Tuning a minibinder against a Vibrionaceae oxidoreductase

The target, an NADP-dependent oxidoreductase from Vibrionaceae, or possibly one domain of it: MMSNVMKAVQISDFGGQNVLALNTVDIPTPKVDEVLIKVRAASVNPVDWKIREGYLQPLLNHSLPLTLGWDVAGEVVATGDNVTSLAIGDAVYSRPEIANNGSYAEYIAVSADEVAIKPASLSWQEAAGVPLAADCMASFE

The starting binder, 74 residues long: QRHLSSPERAELAERITRALESGGPDAFEEFRRVAKEVFGKEEVDRLDRSVAILYEDGIDYRTILRLYARRLAQ

In silico complex, binder last:
């Protein structure tokens, strides 16, 4: 059987920058409600180093090793059986749930509900920095 | 600290859901009080720091409360 692996930036212990490692791990298989995104861009956010240091562990309760990064833009390369809103080849972006493994890898599996179609007018890098729309946006009046 | 039964955990999760609708400091303090009974003061103090960090980093209140609920359900 052919190996189905990817590179991912992970931590296996909390600490300073020296805990970062580039590991070879399995490409995730999307669940029935997920899509698999081939990562074209991912952003680095201030929260990333605080998670690396373990400051958020009481709340987030991550398992180690943990893949970092919680912004992504990329292409759908596989879909779970129940996904009807997205198709292979779609350009998309997402802010994946920070309690889950992140997007600083070649691929990430993300619930289709957390994924939006990328506007053609945005670059991958611009899309990776765009927050996914939230229901809580207040109207300015 | 005393472990809570499943109905007590469900009630706490329900209070977190209502805090998504109100968002006021009184709702947050009520969660802290009950969480101290479940997890102990030291654990709640660590959760408070995590919440403050997320808030300072601009994470939406609804996301913060959802993460809080997820943690309490574990």

The site on the target combines helical residues P46, V47, K50, Y55, L56, P58, L59 and L60 with loop residues N61 and E97 to N100. The binder meets it mainly through helices 3 and 4. All structures and binding outcomes here are computed, not measured. Each step mutates the binder and is compared with the parent sequence, the best design so far.

Step 1 is R66A+L67E. In helix 4, R66 forms a salt bridge with target E97, and L67 rests against target L59, L60 and I98. Which way does binding move?

Prediction: Sharply downward, with no reliable placement on the target. Losing a charge pair and pushing a carboxylate into a greasy patch could both contribute.

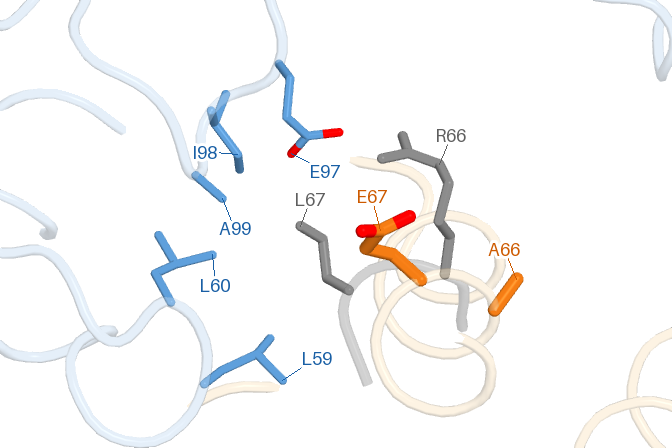
R66A+L67E overlaid on the parent pose near target L59, L60, E97 and I98, with old side chains gray, new ones orange and target residues blue. In every panel, a dashed line is a polar contact in that particular model; the text counts only contacts that most of the models share.

Step 2 is L54K+Y68R+R71H. L54 touches target L56, while Y68 and R71 touch target L59, and R71 hydrogen-bonds to the backbone of target P58. Does the variant bind more tightly or more loosely?

Prediction: Far more loosely, and its position is uncertain. Two new charges probably suit these leucines poorly, and histidine may be too short to reach the backbone.

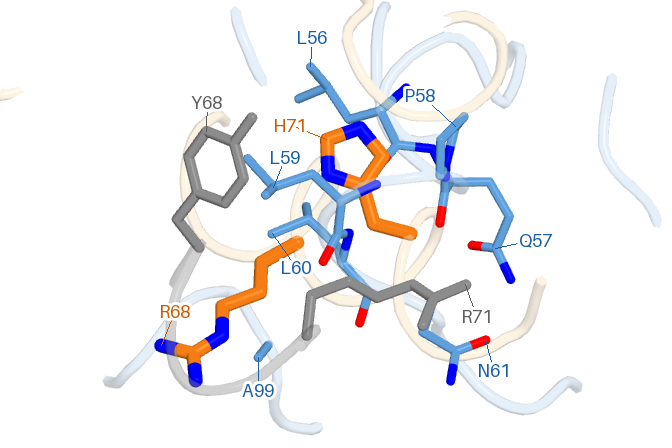
Y68R and R71H overlaid on the parent pose near target P58, L59 and N61.

Step 3 is L12V+L47I+Y55K. Of these binder residues, only L47 has steady contacts, with target P58 and L59. Are the mutations tolerated without loss of affinity?

Prediction: Yes, with affinity about unchanged, and the parent sequence stays. I47 touches only target L59, and the pose shifts. Binder L67 loses its hydrophobic contacts, but binder E56 pairs with target K50 and binder I59 reaches target V47 and I98, so gains may offset losses.

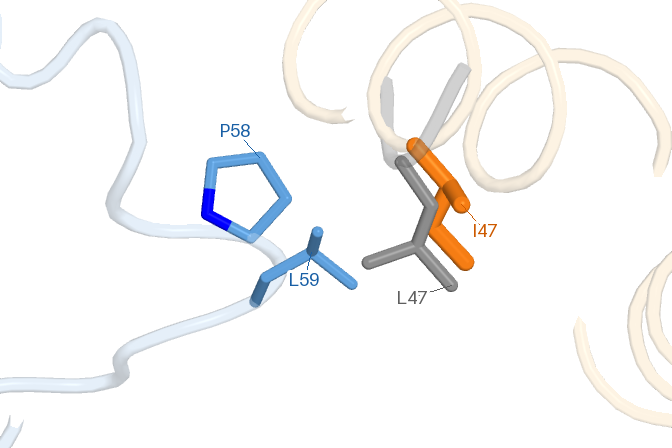
L47I beside target P58 and L59.

Step 4 is R46Y+S50L, both in helix 3. R46 leans on target P58, and S50 sits against target L56 and L59 while hydrogen-bonding to the backbone of target Y55. What affinity change is expected?

Prediction: A large decrease, with no dependable binding mode. Both replacements are bulky, and leucine may simply not fit where serine does.

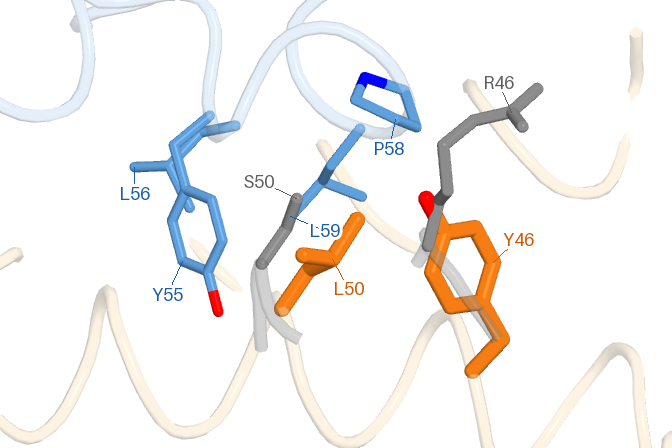
R46Y+S50L near target Y55, L56, P58 and L59.

Step 5 is I16V+D57E+I59Y. D57, in helix 3, forms a salt bridge with target K50, while binder I16 and I59 make no lasting contact. If the parent sequence acquires all three, where does binding go?

Prediction: Upward, and this becomes the parent sequence. E57 keeps the salt bridge, touches target P46 and V47, and hydrogen-bonds to the V47 backbone. Y59 reaches from its loop to target I98, though binder I53 loses touch with target K50. Longer reach at 57 and 59 plausibly helps, but no mutation can be credited alone.

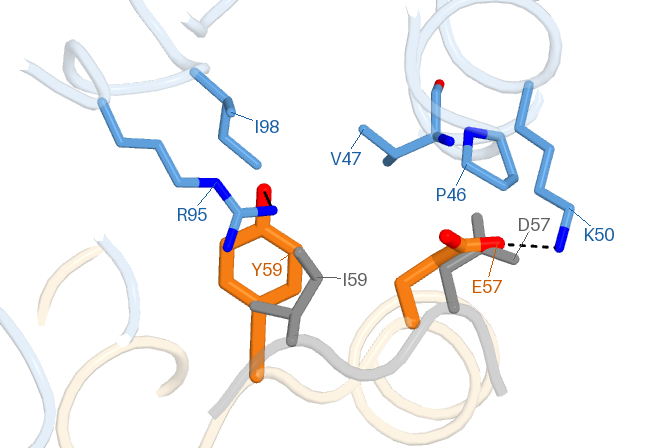
D57E and I59Y with target P46, V47, K50 and I98.

Step 6 is R46A, shortening the arginine that lies against target P58. Is binding tighter or looser?

Prediction: Tighter, so R46A is carried forward. Alanine still touches the proline, although binder S50 loses its backbone hydrogen bond. A methyl group appears to be enough here, perhaps sparing the cost of immobilizing a long, charged side chain.

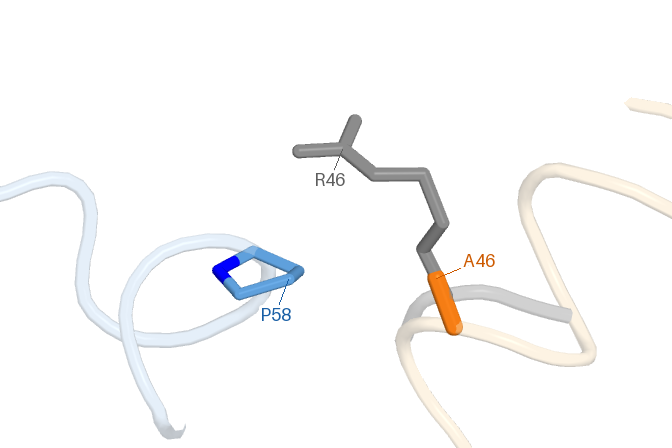
R46A next to target P58.

Step 7 is L47P, at the helix 3 leucine covering target P58 and L59. Does affinity survive?

Prediction: No, it falls steeply, and the model cannot settle on a complex. Proline offers less hydrophobic surface and lacks the backbone NH a helix uses, so it probably disturbs both contact and helix.

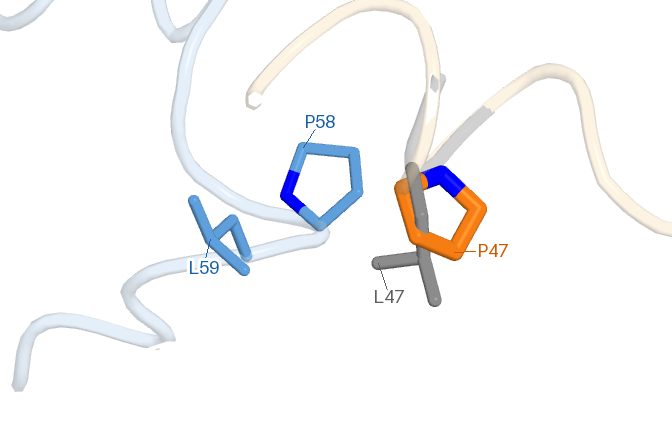
L47P next to target P58 and L59.

Step 8 is L47V+E57M+Q74H. L47 covers target P58 and L59, E57 engages target P46, V47 and K50, and the terminal Q74 hydrogen-bonds to target N61. What should happen to affinity?

Prediction: A large decrease, with no trustworthy pose. Methionine cannot form the salt bridge and valine has less reach than leucine, though their shares are unclear.

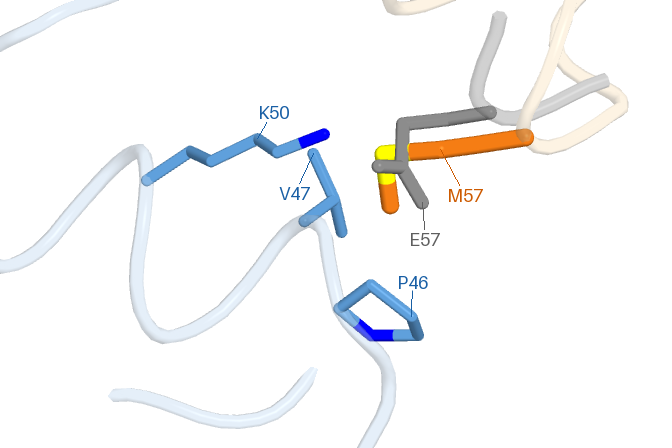
E57M overlaid on the parent pose by target P46, V47 and K50.

Step 9 is I53E+L54W+Y59W. I53 touches target Y55 and L56, L54 touches target L56 and I98, and Y59 also meets I98. In which direction does binding move?

Prediction: Far downward, leaving the placement unresolved. Two tryptophans may crowd the area around target I98, while glutamate puts charge against nonpolar side chains.

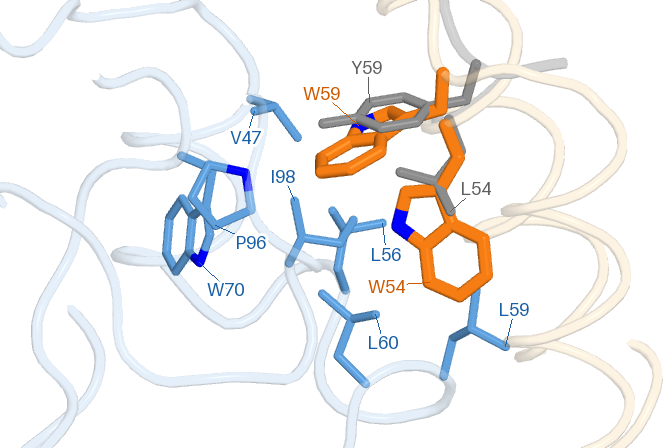
L54W and Y59W overlaid on the parent pose near target L56, L59, L60 and I98.

Step 10 is Q74H alone, replacing the glutamine that hydrogen-bonds to target N61. Does it bind more tightly or more loosely?

Prediction: More loosely. Histidine only grazes N61, and the return of binder S50's hydrogen bond does not compensate. The flexible amide probably meets asparagine better than a ring does. This loss is smaller than in step 8, suggesting that the other mutations there add damage.

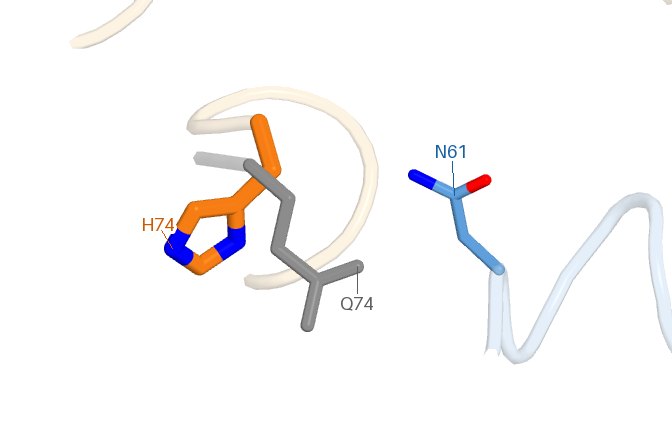
Q74H by target N61, with the parent binder overlaid on the new pose.

Step 11 is I53L+E56L+R71Y. I53 touches target Y55 and L56, binder E56 now pairs with target K50, and R71 bonds to the target's P58 backbone while touching its L59 and N61. Is this combination tolerated?

Prediction: No, much affinity is lost, and no clear pose emerges. Removing a salt bridge and arginine's hydrogen bond together seems a likelier cause than the conservative swap at 53.

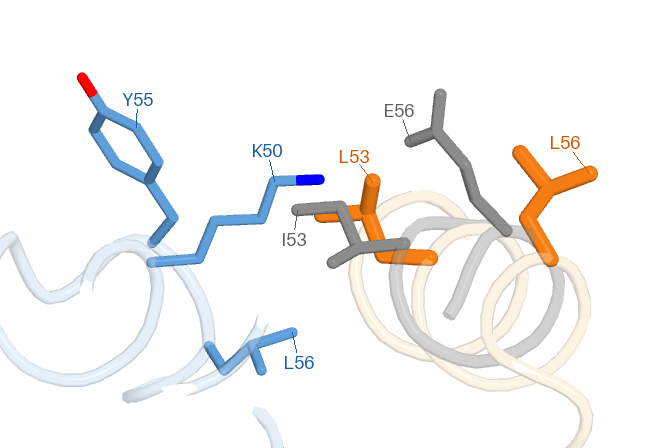
I53L and E56L overlaid on the parent pose near target K50, Y55 and L56.

Step 12 is E57S. The glutamate touches target P46 and V47, bonds to the V47 backbone and pairs with K50. What change in affinity is expected?

Prediction: A decrease. Serine retains only the V47 contact, although binder I53 touches target K50 again. Tested alone, this position appears to benefit from glutamate's length, its charge or both.

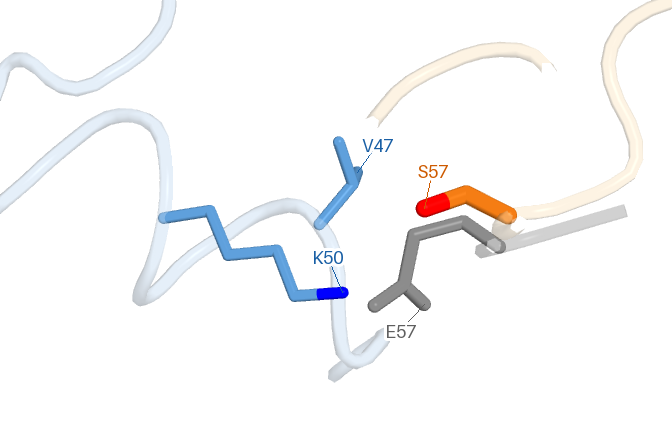
E57S near target V47 and K50, with the parent binder overlaid on the new pose.

Step 13 is L54K+E56D+E57Q. L54 lies against target L56 and I98, and both glutamates pair with target K50. Which way does binding go?

Prediction: Steeply downward, without a credible pose. Shortening one acid and neutralizing the other probably loosens the hold on K50. As in step 2, lysine also faces a hydrophobic patch, though it is never tested alone.

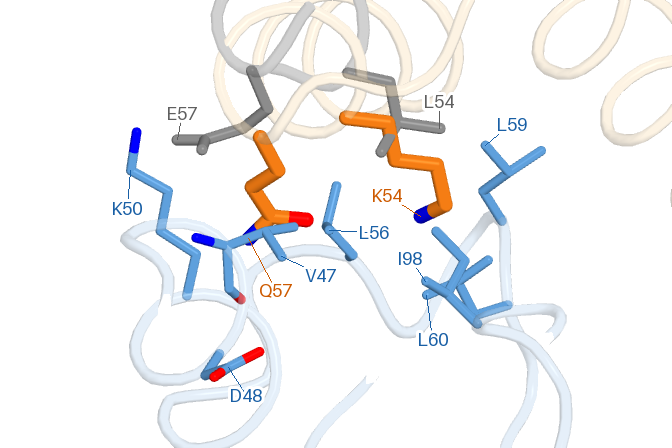
L54K and E57Q overlaid on the parent pose near target V47, K50, L56 and I98.

Step 14 is S50V+Y59V+R71E. S50 sits against target L56 and L59, binder Y59 touches target I98, and R71 bonds to the target's P58 backbone. Is the result a tighter or a looser binder?

Prediction: Much looser, with its position undetermined. Glutamate cannot donate arginine's hydrogen bond, and valine may be too wide at 50 and too short at 59.

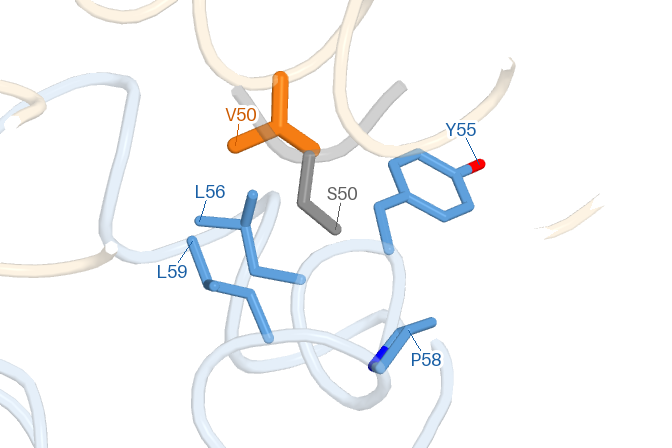
S50V overlaid on the parent pose among target Y55, L56, P58 and L59.

Step 15 is L12V+D45E, in helices 1 and 3, where neither residue steadily touches the target. Is affinity preserved?

Prediction: Yes, it even improves, and this becomes the parent sequence. Neither new residue makes steady contact, so the contacts do not explain the gain. Glutamate generally favors helices more than aspartate does, but that is only a guess at the cause.

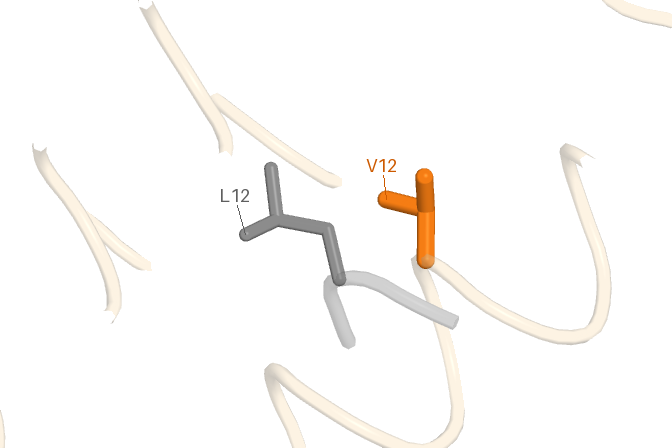
L12V, with no target residue close enough to draw.

Step 16 is R32H, at a helix 2 arginine with no lasting target contact. What is the expected effect on affinity?

Prediction: A large decrease. Histidine makes no steady contact either, so the interface offers no explanation. The arginine might support the binder's own fold.

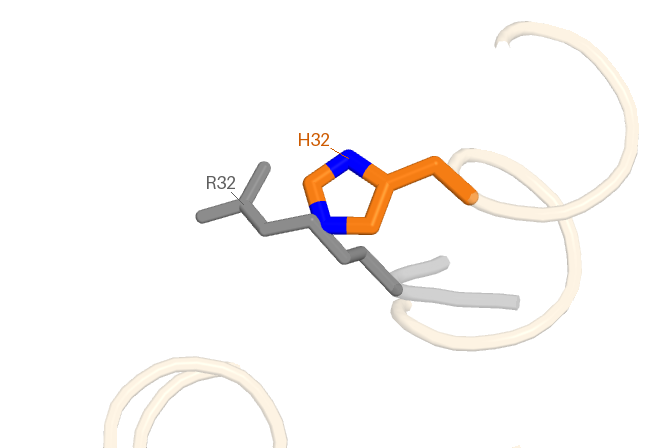
R32H, with no target residue within drawing range.

Step 17 is E57F+Y59M. E57 engages target P46, V47 and K50, and Y59 touches target I98. Where do these mutations take binding?

Prediction: Far downward, with no convincing complex. Phenylalanine gives up both the salt bridge and side-chain hydrogen bonding, consistent with the other predicted losses at 57, though methionine may contribute too.

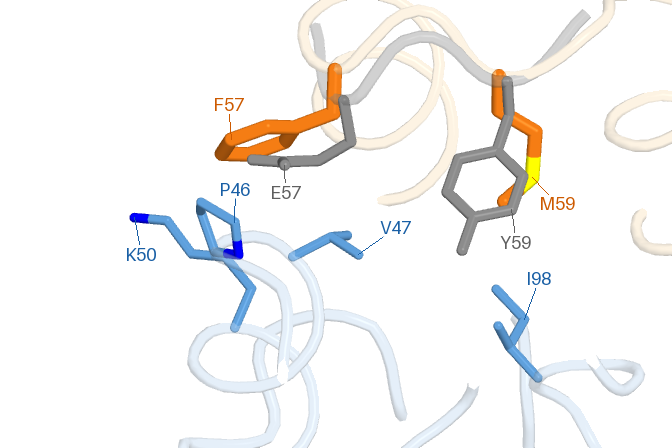
E57F+Y59M near target P46, V47, K50 and I98.

Step 18 is T63Q, at a helix 4 threonine without steady target contact. Does binding tighten or loosen?

Prediction: Neither; it stays about level, and the parent sequence is retained. Glutamine also stays clear of the target, and a hydrogen bond gained between binder R70 and target N100 brings no evident benefit.

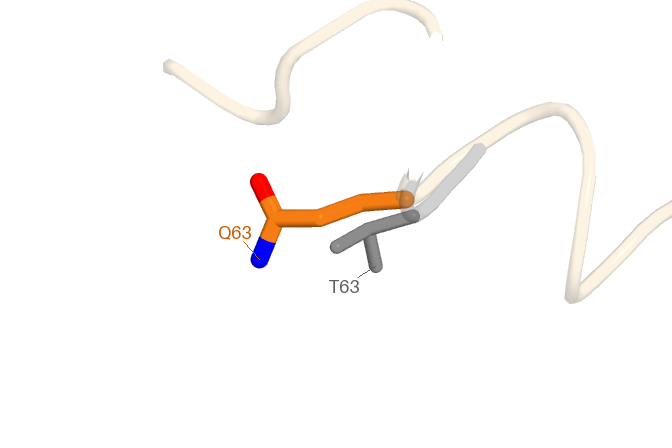
T63Q, with no target residue near enough to show.

The best design comes from step 15 and carries L12V+I16V+D45E+R46A+D57E+I59Y. It is predicted to bind far better than the starting binder, with a confidently modelled interface.

Its sequence: QRHLSSPERAEVAERVTRALESGGPDAFEEFRRVAKEVFGKEEVEALDRSVAILYEEGYDYRTILRLYARRLAQ

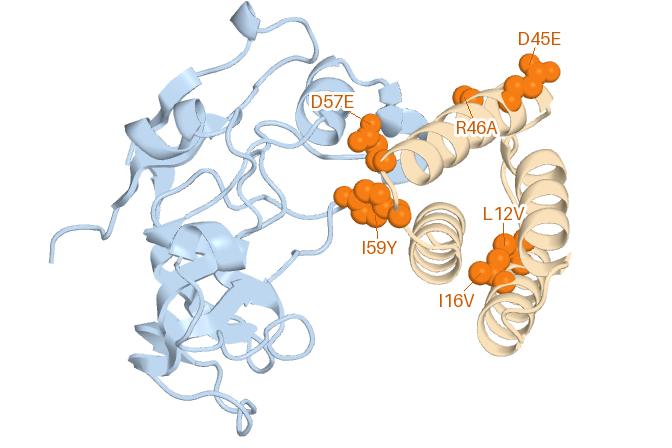
The final complex, with the target pale blue, the binder pale orange and side chains that differ from the start as orange spheres.

The predictions favor a hydrophobic center, with binder L47, I53, L54, L67 and Y68 covering the target's Y55, L56, P58, L59, L60 and I98, and binder Y59 also reaching I98. Small side chains appear to suit the positions beside that patch: alanine at 46 and serine at 50, which bonds to the target's Y55 backbone in the final model. At the edges, the predictions favor glutamate at 57 for target K50 and the V47 backbone, arginine at 71 for the P58 backbone, and glutamine at 74 for N61.

They disfavor proline at 47, histidine at 32 or 74, and loss of the acid at 57. New charges in the hydrophobic center and extra bulk at 50 or 54 also look risky, though that evidence comes only from combined mutations.